# Editing a minibinder against a MarR family regulator

The target was a MarR family transcriptional regulator from Glycomycetaceae.

Target sequence: MCADNDEEDQPRWLNSQEMRAWRSLIGMAMKLPAALDSQLQRDAGLTHFEFAVLVTLSEAPEQTLRMSELATLTNGSQSRLSHVARRMERNRLIERHTNSSDKRSTFATLTEQGWSKLKAAVPGHVEAVRHLVFDQIPDEKIEALAQVAQAILDAVESDSSAPKLSNLRKNPVDNEDC

Starting binder sequence: ERERFLKLSAEFHRKLREYAAEGERTGDAERANREALDFMERKLKEEGGPFFYYPFSFLLSYLRNNGPIKYLSILSQ

Here is the predicted structure of the unmutated complex.
Amino acid sequence: MCADNDEEDQPRWLNSQEMRAWRSLIGMAMKLPAALDSQLQRDAGLTHFEFAVLVTLSEAPEQTLRMSELATLTNGSQSRLSHVARRMERNRLIERHTNSSDKRSTFATLTEQGWSKLKAAVPGHVEAVRHLVFDQIPDEKIEALAQVAQAILDAVESDSSAPKLSNLRKNPVDNEDC
Amino acid sequence: ERERFLKLSAEFHRKLREYAAEGERTGDAERANREALDFMERKLKEEGGPFFYYPFSFLLSYLRNNGPIKYLSILSQ
Repeated sequence: MCADNDEEDQPRWLNSQEMRAWRSLIGMAMKLPAALDSQLQRDAGLTHFEFAVLVTLSEAPEQTLRMSELATLTNGSQSRLSHVARRMERNRLIERHTNSSDKRSTFATLTEQGWSKLKAAVPGHVEAVRHLVFDQIPDEKIEALAQVAQAILDAVESDSSAPKLSNLRKNPVDNEDC
Repeated sequence: ERERFLKLSAEFHRKLREYAAEGERTGDAERANREALDFMERKLKEEGGPFFYYPFSFLLSYLRNNGPIKYLSILSQ
């Protein structure tokens, strides 16, 4: 009954061209966010997560969200968001409050200072994105980049509903606190 | 200008609710998402400068990956 046939279970190995592309892709995925976070901290005094909080609130109706909604939309845990929100409120970038129609929920509202901070931070952040990414890429390849990146993102988003990890390697972030 | 940004955000959310309701009624969530994205892109091109486009790009990205029905369900919690 023992079938020792490792060839039948072999993965579709990456070829040399695919491996070279993969190494560049994973390097970018690890290093680009860190570079952009460093730029925001240096130039605006914001972490990337704080910047994401400001952006997410700015888009919301009345620039206000429940803390639970804000955590979901920023991909943060409520614990992480609570810590960050306290700092942002101390710096007057947001205000937290209760609403008479829902006293069990804490809401966060973007303040005028938070709006001004976001407005001031965006140009330098856009320049960083331009310098690190788009100045390095021929114009005719930008659409191909968008299509390739979207295809990979679509695959990642679809797989997040599946329990098996045999075909994909997950970022350790998905395994919180272990 | 914050007031202009607030008005644009309010219009986007009103339209998202309309597209989501149509998608639920017809069962065609993909079309509802596509129409929502098309509306926002057109409106940003017509009314937005570079500053308006960048912050709204986060909402566009969420809608592209998740659709307006899922987005609005988060806001109803």

All structures and binding outcomes here were computed predictions, not measurements.

## 1. S9G and L59F

Binder S9, in helix 1, hydrogen-bonded to the backbone of target E59, while binder L59, in helix 3, bonded to that glutamate through its own backbone. Replacing both reduced predicted binding. F59 kept its bond and rested against the glutamate, but G9 hardly reached it. Losing the serine hydroxyl may have mattered, though neither edit was tested alone.

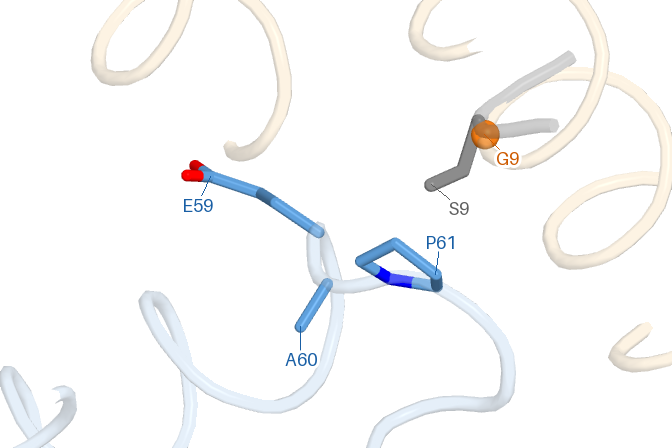
S9G beside target E59, A60 and P61, with the old side chain gray, the new one orange and target residues blue. Here and below, any dashes link polar atoms that lie close in one sampled model; the text goes by what most predictions agree on, which may be fewer bonds.

## 2. S9K and L59E

The same two partners of target E59 were given charged side chains. The modelled interaction became far weaker. No reliable pose emerged, so contacts could not explain the result, although repulsion between the new glutamate and the target's was one possibility.

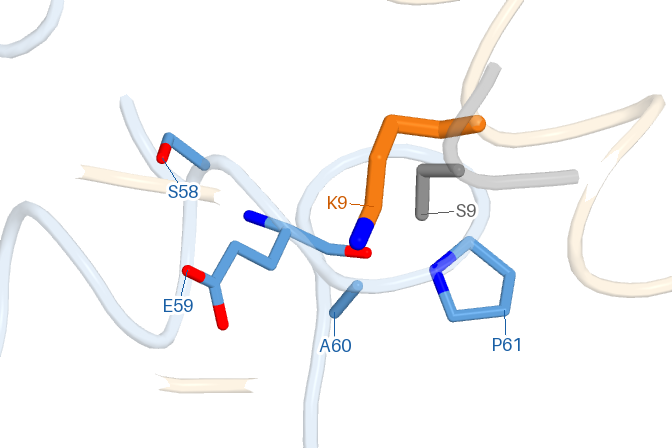
S9K with target S58, E59, A60 and P61.

## 3. P55M

Binder P55, in helix 3, only grazed target V55, S58 and E59. With methionine there, predicted binding improved, and this mutant became the parent sequence. M55 reached target L118 and binder L59 settled against target E59, although binder Y54 lost its contacts with target H125. The longer nonpolar side chain probably filled space that proline could not, and removing proline may also have eased the helix.

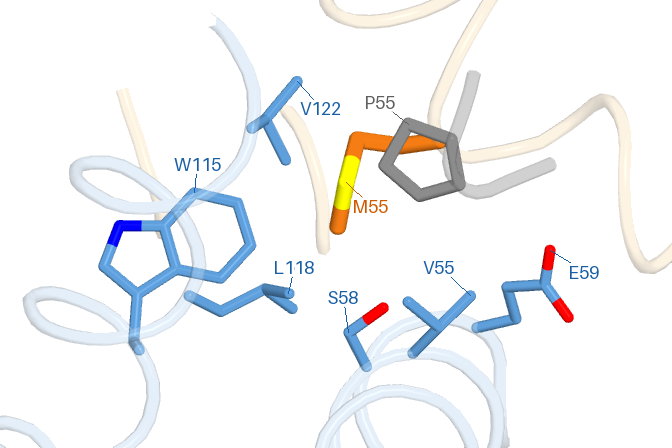
P55M among target V55, S58, E59, W115, L118 and V122.

## 4. F5Y and F58Y

Two binder phenylalanines each gained a hydroxyl: F5 in helix 1, which lay against target S58 and W115, and F58 in helix 3, which touched target V55. The modelled interaction grew stronger, and both edits were carried forward. Y5 kept its packing and added a hydrogen bond to target S58. Y58 added contact with target A52 and a bond from its own backbone to target E59. Either edit, or both, could have supplied the gain.

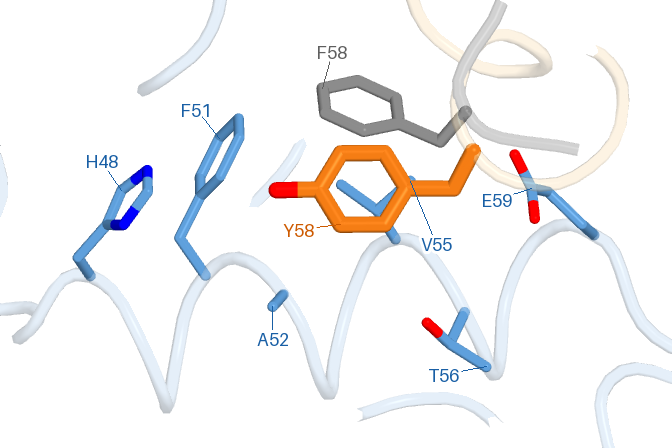
F58Y near target A52, V55 and E59.

## 5. R64D

Binder R64, in helix 3, had no persistent target contact in the parent sequence. Switching it to aspartate reduced predicted binding. D64 only brushed target Q150, and the contacts did not account for the loss. An added negative charge may have been unwelcome near target D154 and E157.

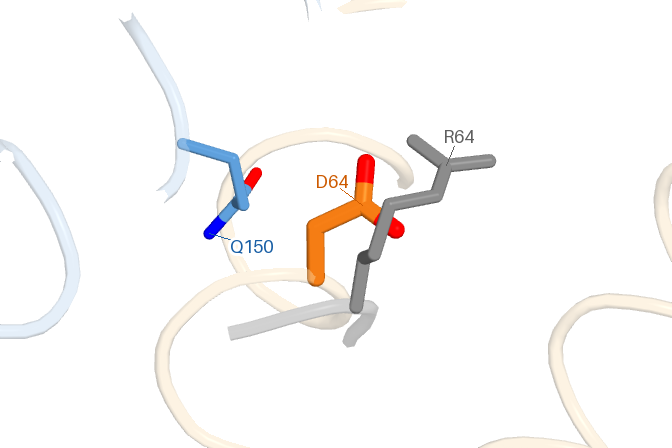
R64D beside target Q150.

## 6. Y71M

Methionine replaced binder Y71, a helix 4 residue that leaned on target L73. Predicted binding was sharply reduced. M71 found no lasting partner, binder I74 lost target T72, and helix 1 contacts rearranged. The aromatic ring may have braced the binder in a way that a flexible chain could not.

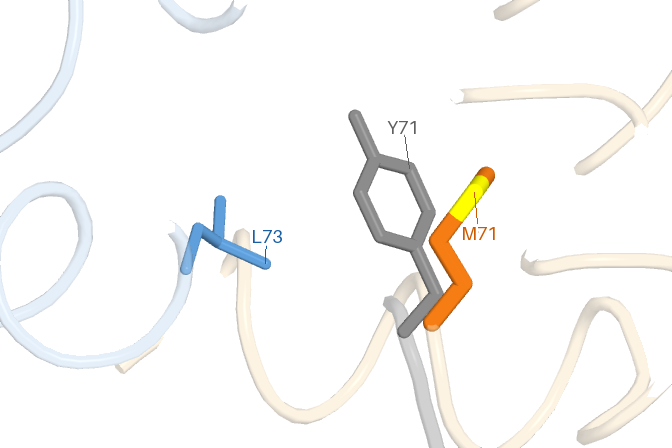
Y71M beside target L73.

## 7. H13Q and I74Y

Binder H13, in helix 1, sat against target A60 and P61, and binder I74, in helix 4, against target E69, T72 and L73. Editing both left the modelled interaction much weaker. Q13 retained target P61 and bonded to the backbone of target E59, while Y74 kept only target T72. Binder S9 and Y58 also lost hydrogen bonds. Tyrosine may have fitted poorly where the compact isoleucine had been, but its effect could not be separated from that of H13Q.

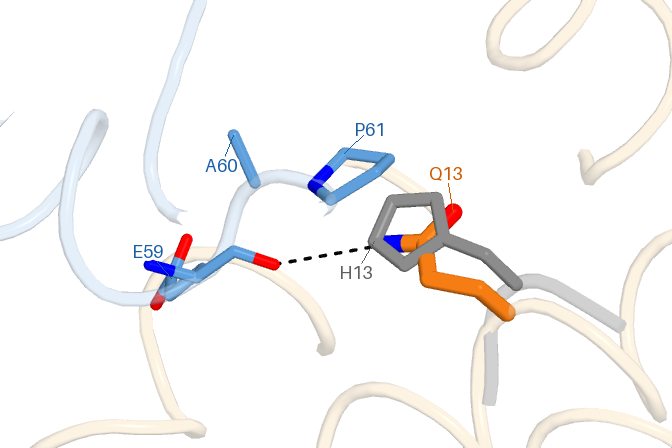
H13Q with target E59, A60 and P61.

## 8. Y62F

This edit removed the hydroxyl from binder Y62, which met target L73 from helix 3. Predicted binding was essentially unchanged, and the parent sequence stayed. F62 touched the same leucine, suggesting that the ring was enough for this contact.

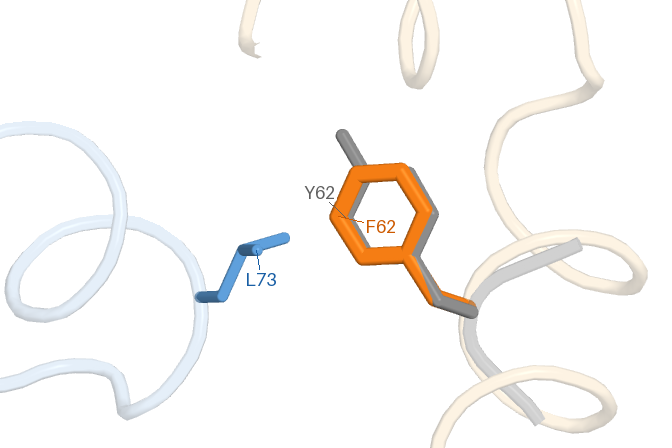
Y62F next to target L73.

## 9. L6R

Binder L6, in helix 1, lay along target loop residues E62 and Q63. Arginine left the modelled interaction about as strong as before and was not adopted here. R6 kept only target Q63, and binder M55 lost target W115, while binder Y54, R64 and N65 picked up contacts. These gains and losses may have balanced out.

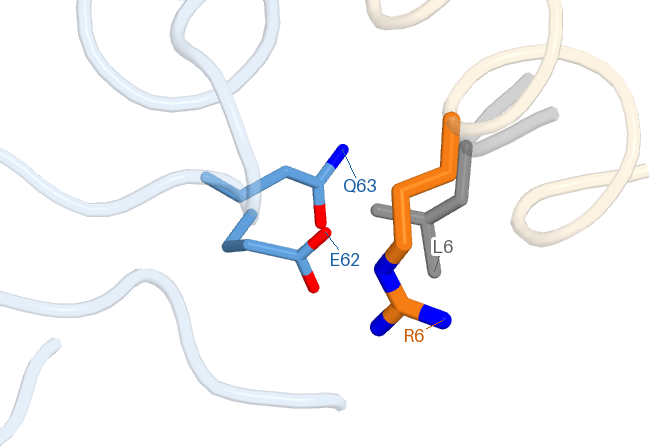
L6R beside target E62 and Q63.

## 10. E1D

The binder's N-terminal E1 rested against target K119 and formed a salt bridge with it. Shortening it to aspartate made no appreciable difference to predicted binding, so E1 remained. D1 gave up the packing but preserved the salt bridge, which suggested that side-chain length mattered little here.

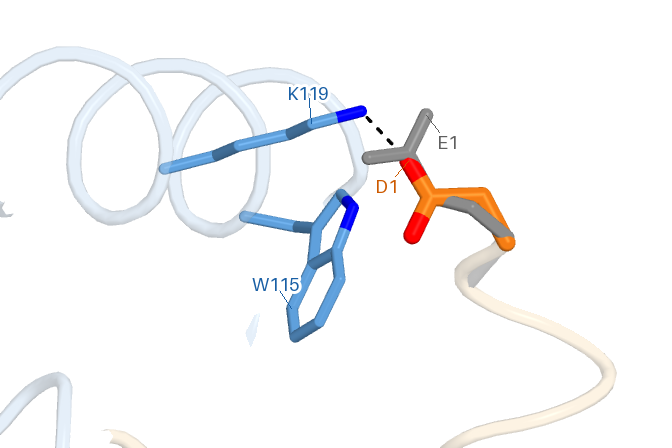
E1D with target W115 and K119.

## 11. L59N

Binder L59, which both packed against target E59 and bonded to it through the backbone, became asparagine. The modelled interaction weakened greatly. N59 held no consistent contact, and in the shifted pose binder Y5, S9 and Y58 lost hydrogen bonds to target S58, A60 and E59, respectively. Leucine's nonpolar shape probably helped seat this whole region, which a polar residue of similar size did not do.

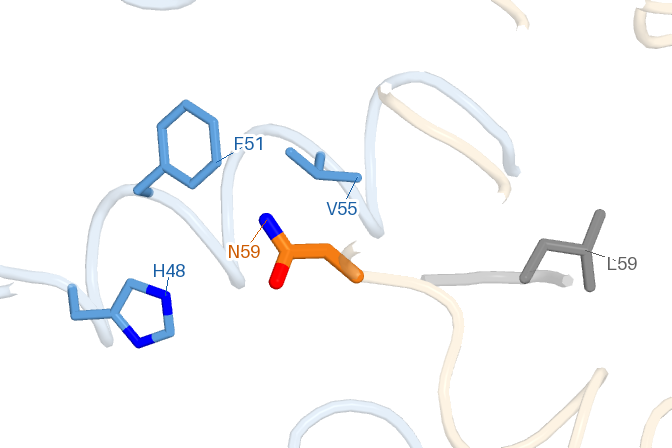
L59N with target H48, F51 and V55, the old binder superimposed on the new pose.

## 12. E1D and R64D

Two earlier edits were combined, one at binder E1, the partner of target K119, and one at binder R64, which had no regular partner. Predicted binding was reduced. D1 retained both packing and salt bridge, while D64 made no stable contact. Given the single mutants, R64D was the likelier cause.

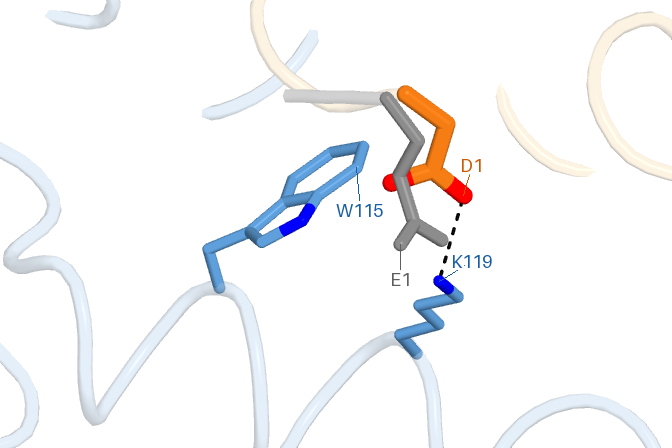
E1D in the double mutant, with target W115 and K119.

## 13. L6R and F51M

Arginine again replaced binder L6 beside target E62 and Q63, and methionine replaced binder F51, which touched target K119 and V122 from helix 3. Predicted binding improved, and both edits entered the parent sequence. R6 now formed a salt bridge with target E62, M51 lay against target K119 and P123, and binder M55 took up contact with target V122. Because L6R alone had been neutral, the gain probably depended on F51M, alone or in cooperation with it. The flexible methionine may have let neighboring side chains settle more snugly.

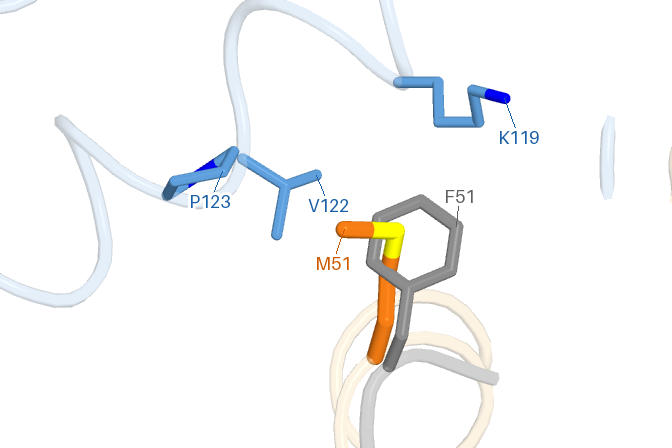
F51M among target K119, V122 and P123.

## 14. R2M and L75H

Binder R2, in helix 1, hydrogen-bonded to target Q63 and the backbone of target L110, formed a salt bridge with target E112, and lay against that residue and target W115. Binder L75, in helix 4, only skimmed target L65, R66 and E69. The two edits weakened the modelled interaction. M2 preserved the packing but none of the polar bonds, while H75 gained hydrogen bonds to target R66 and E69. The loss of arginine's network plausibly outweighed those additions, though neither edit was isolated.

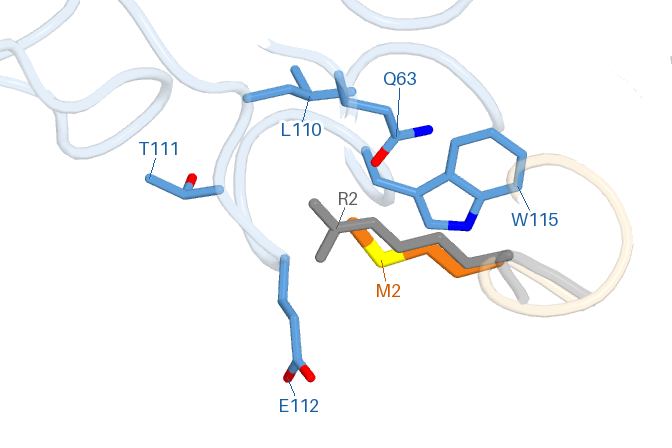
R2M with target Q63, L110, E112 and W115.

## 15. L59R and Q77R

Arginines replaced binder L59, seated on target E59, and the binder's C-terminal Q77, which scarcely met target R66. This mutant showed reduced predicted binding. R59 formed a salt bridge with target E59 and reached target L73, and the backbone of R77 bonded to target R66. However, binder positions 58 and 59 both lost their backbone bonds to the glutamate, perhaps a poor trade for a salt bridge. A cost from Q77R could not be excluded.

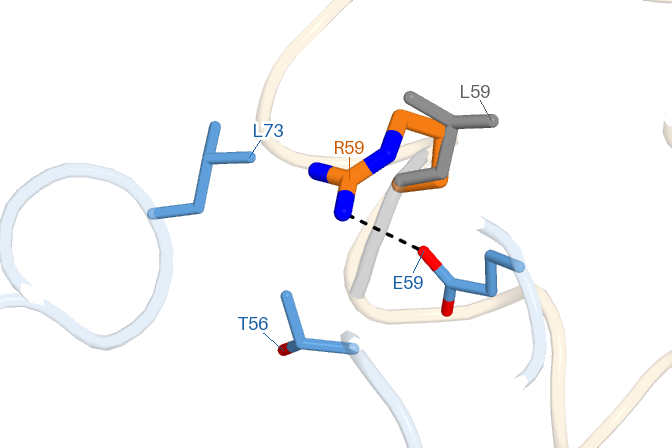
L59R near target T56, E59 and L73.

## 16. Y58L

Binder Y58 covered target A52 and V55, with its backbone bonded to target E59. With leucine, predicted binding was about the same, and the parent sequence kept tyrosine. L58 reproduced all those contacts, so neither the ring nor its hydroxyl appeared essential.

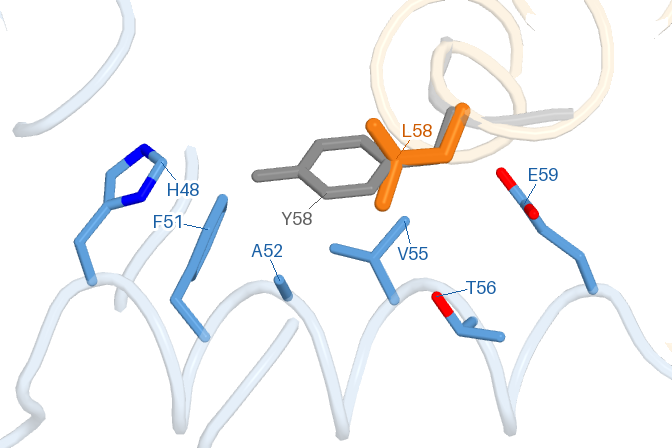
Y58L near target A52, V55 and E59.

## 17. Y58W and L59V

This mutant enlarged binder Y58, over target A52 and V55, and shortened binder L59, against target E59. The modelled interaction was far weaker. W58 spread onto target H48 and F51 but lost its backbone bond to target E59, whereas V59 kept leucine's contacts. Tryptophan's bulk may have displaced the helix, or the beta-branched valine may have suited it poorly.

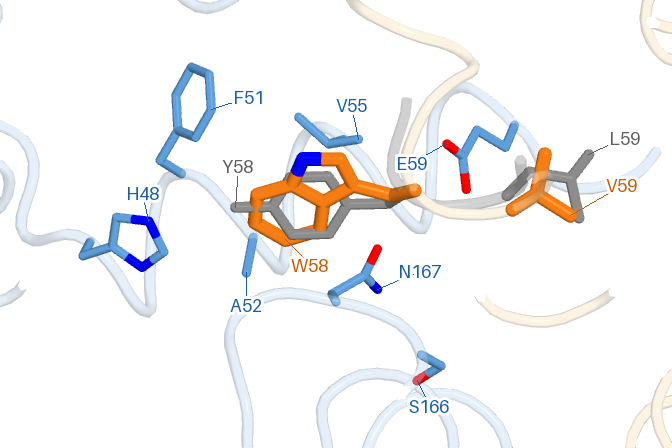
Y58W and L59V with target H48, F51, A52, V55 and E59.

## The resulting design and what the predictions favored

Mutant 13 was the best overall, carrying F5Y, L6R, F51M, P55M and F58Y. Its predicted binding was greatly improved over the start, and its interface was modelled with confidence.

Final binder sequence: ERERYRKLSAEFHRKLREYAAEGERTGDAERANREALDFMERKLKEEGGPMFYYMFSYLLSYLRNNGPIKYLSILSQ

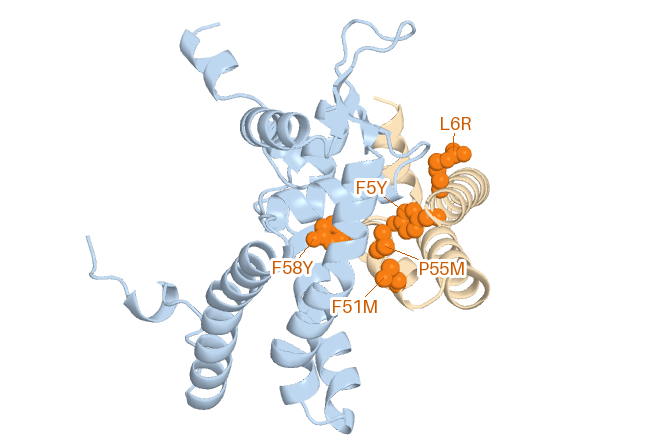
The final complex, with the target pale blue, the binder pale orange and side chains that differ from the start as orange spheres.

In binder helix 1, the predictions favored side chains that could make polar bonds. These were an acid at position 1 for target K119, arginine at 2 for target Q63, L110 and E112, and tyrosine at 5 for target S58 and W115. Binder S9 and H13 lined target E59 to P61, and arginine at 6 was favored only alongside M51. Support for positions 2, 5, 9 and 13 came from paired edits and was less certain.

In helices 3 and 4, the predictions favored well-fitted nonpolar packing. Single edits made the clearest case for methionine at binder position 55 against target L118, leucine at 59 against target E59, and tyrosine at 71 against target L73. Methionine appeared to suit binder position 51 and isoleucine 74, while 58 accepted tyrosine or leucine and 62 tyrosine or phenylalanine.

The predictions disfavored aspartate at binder position 64, asparagine at 59 and methionine at 71. They also argued against disturbing the bonds from the backbone of binder positions 58 and 59 to target E59: every mutant that lost one had weaker predicted binding, even when it gained a salt bridge or broader packing.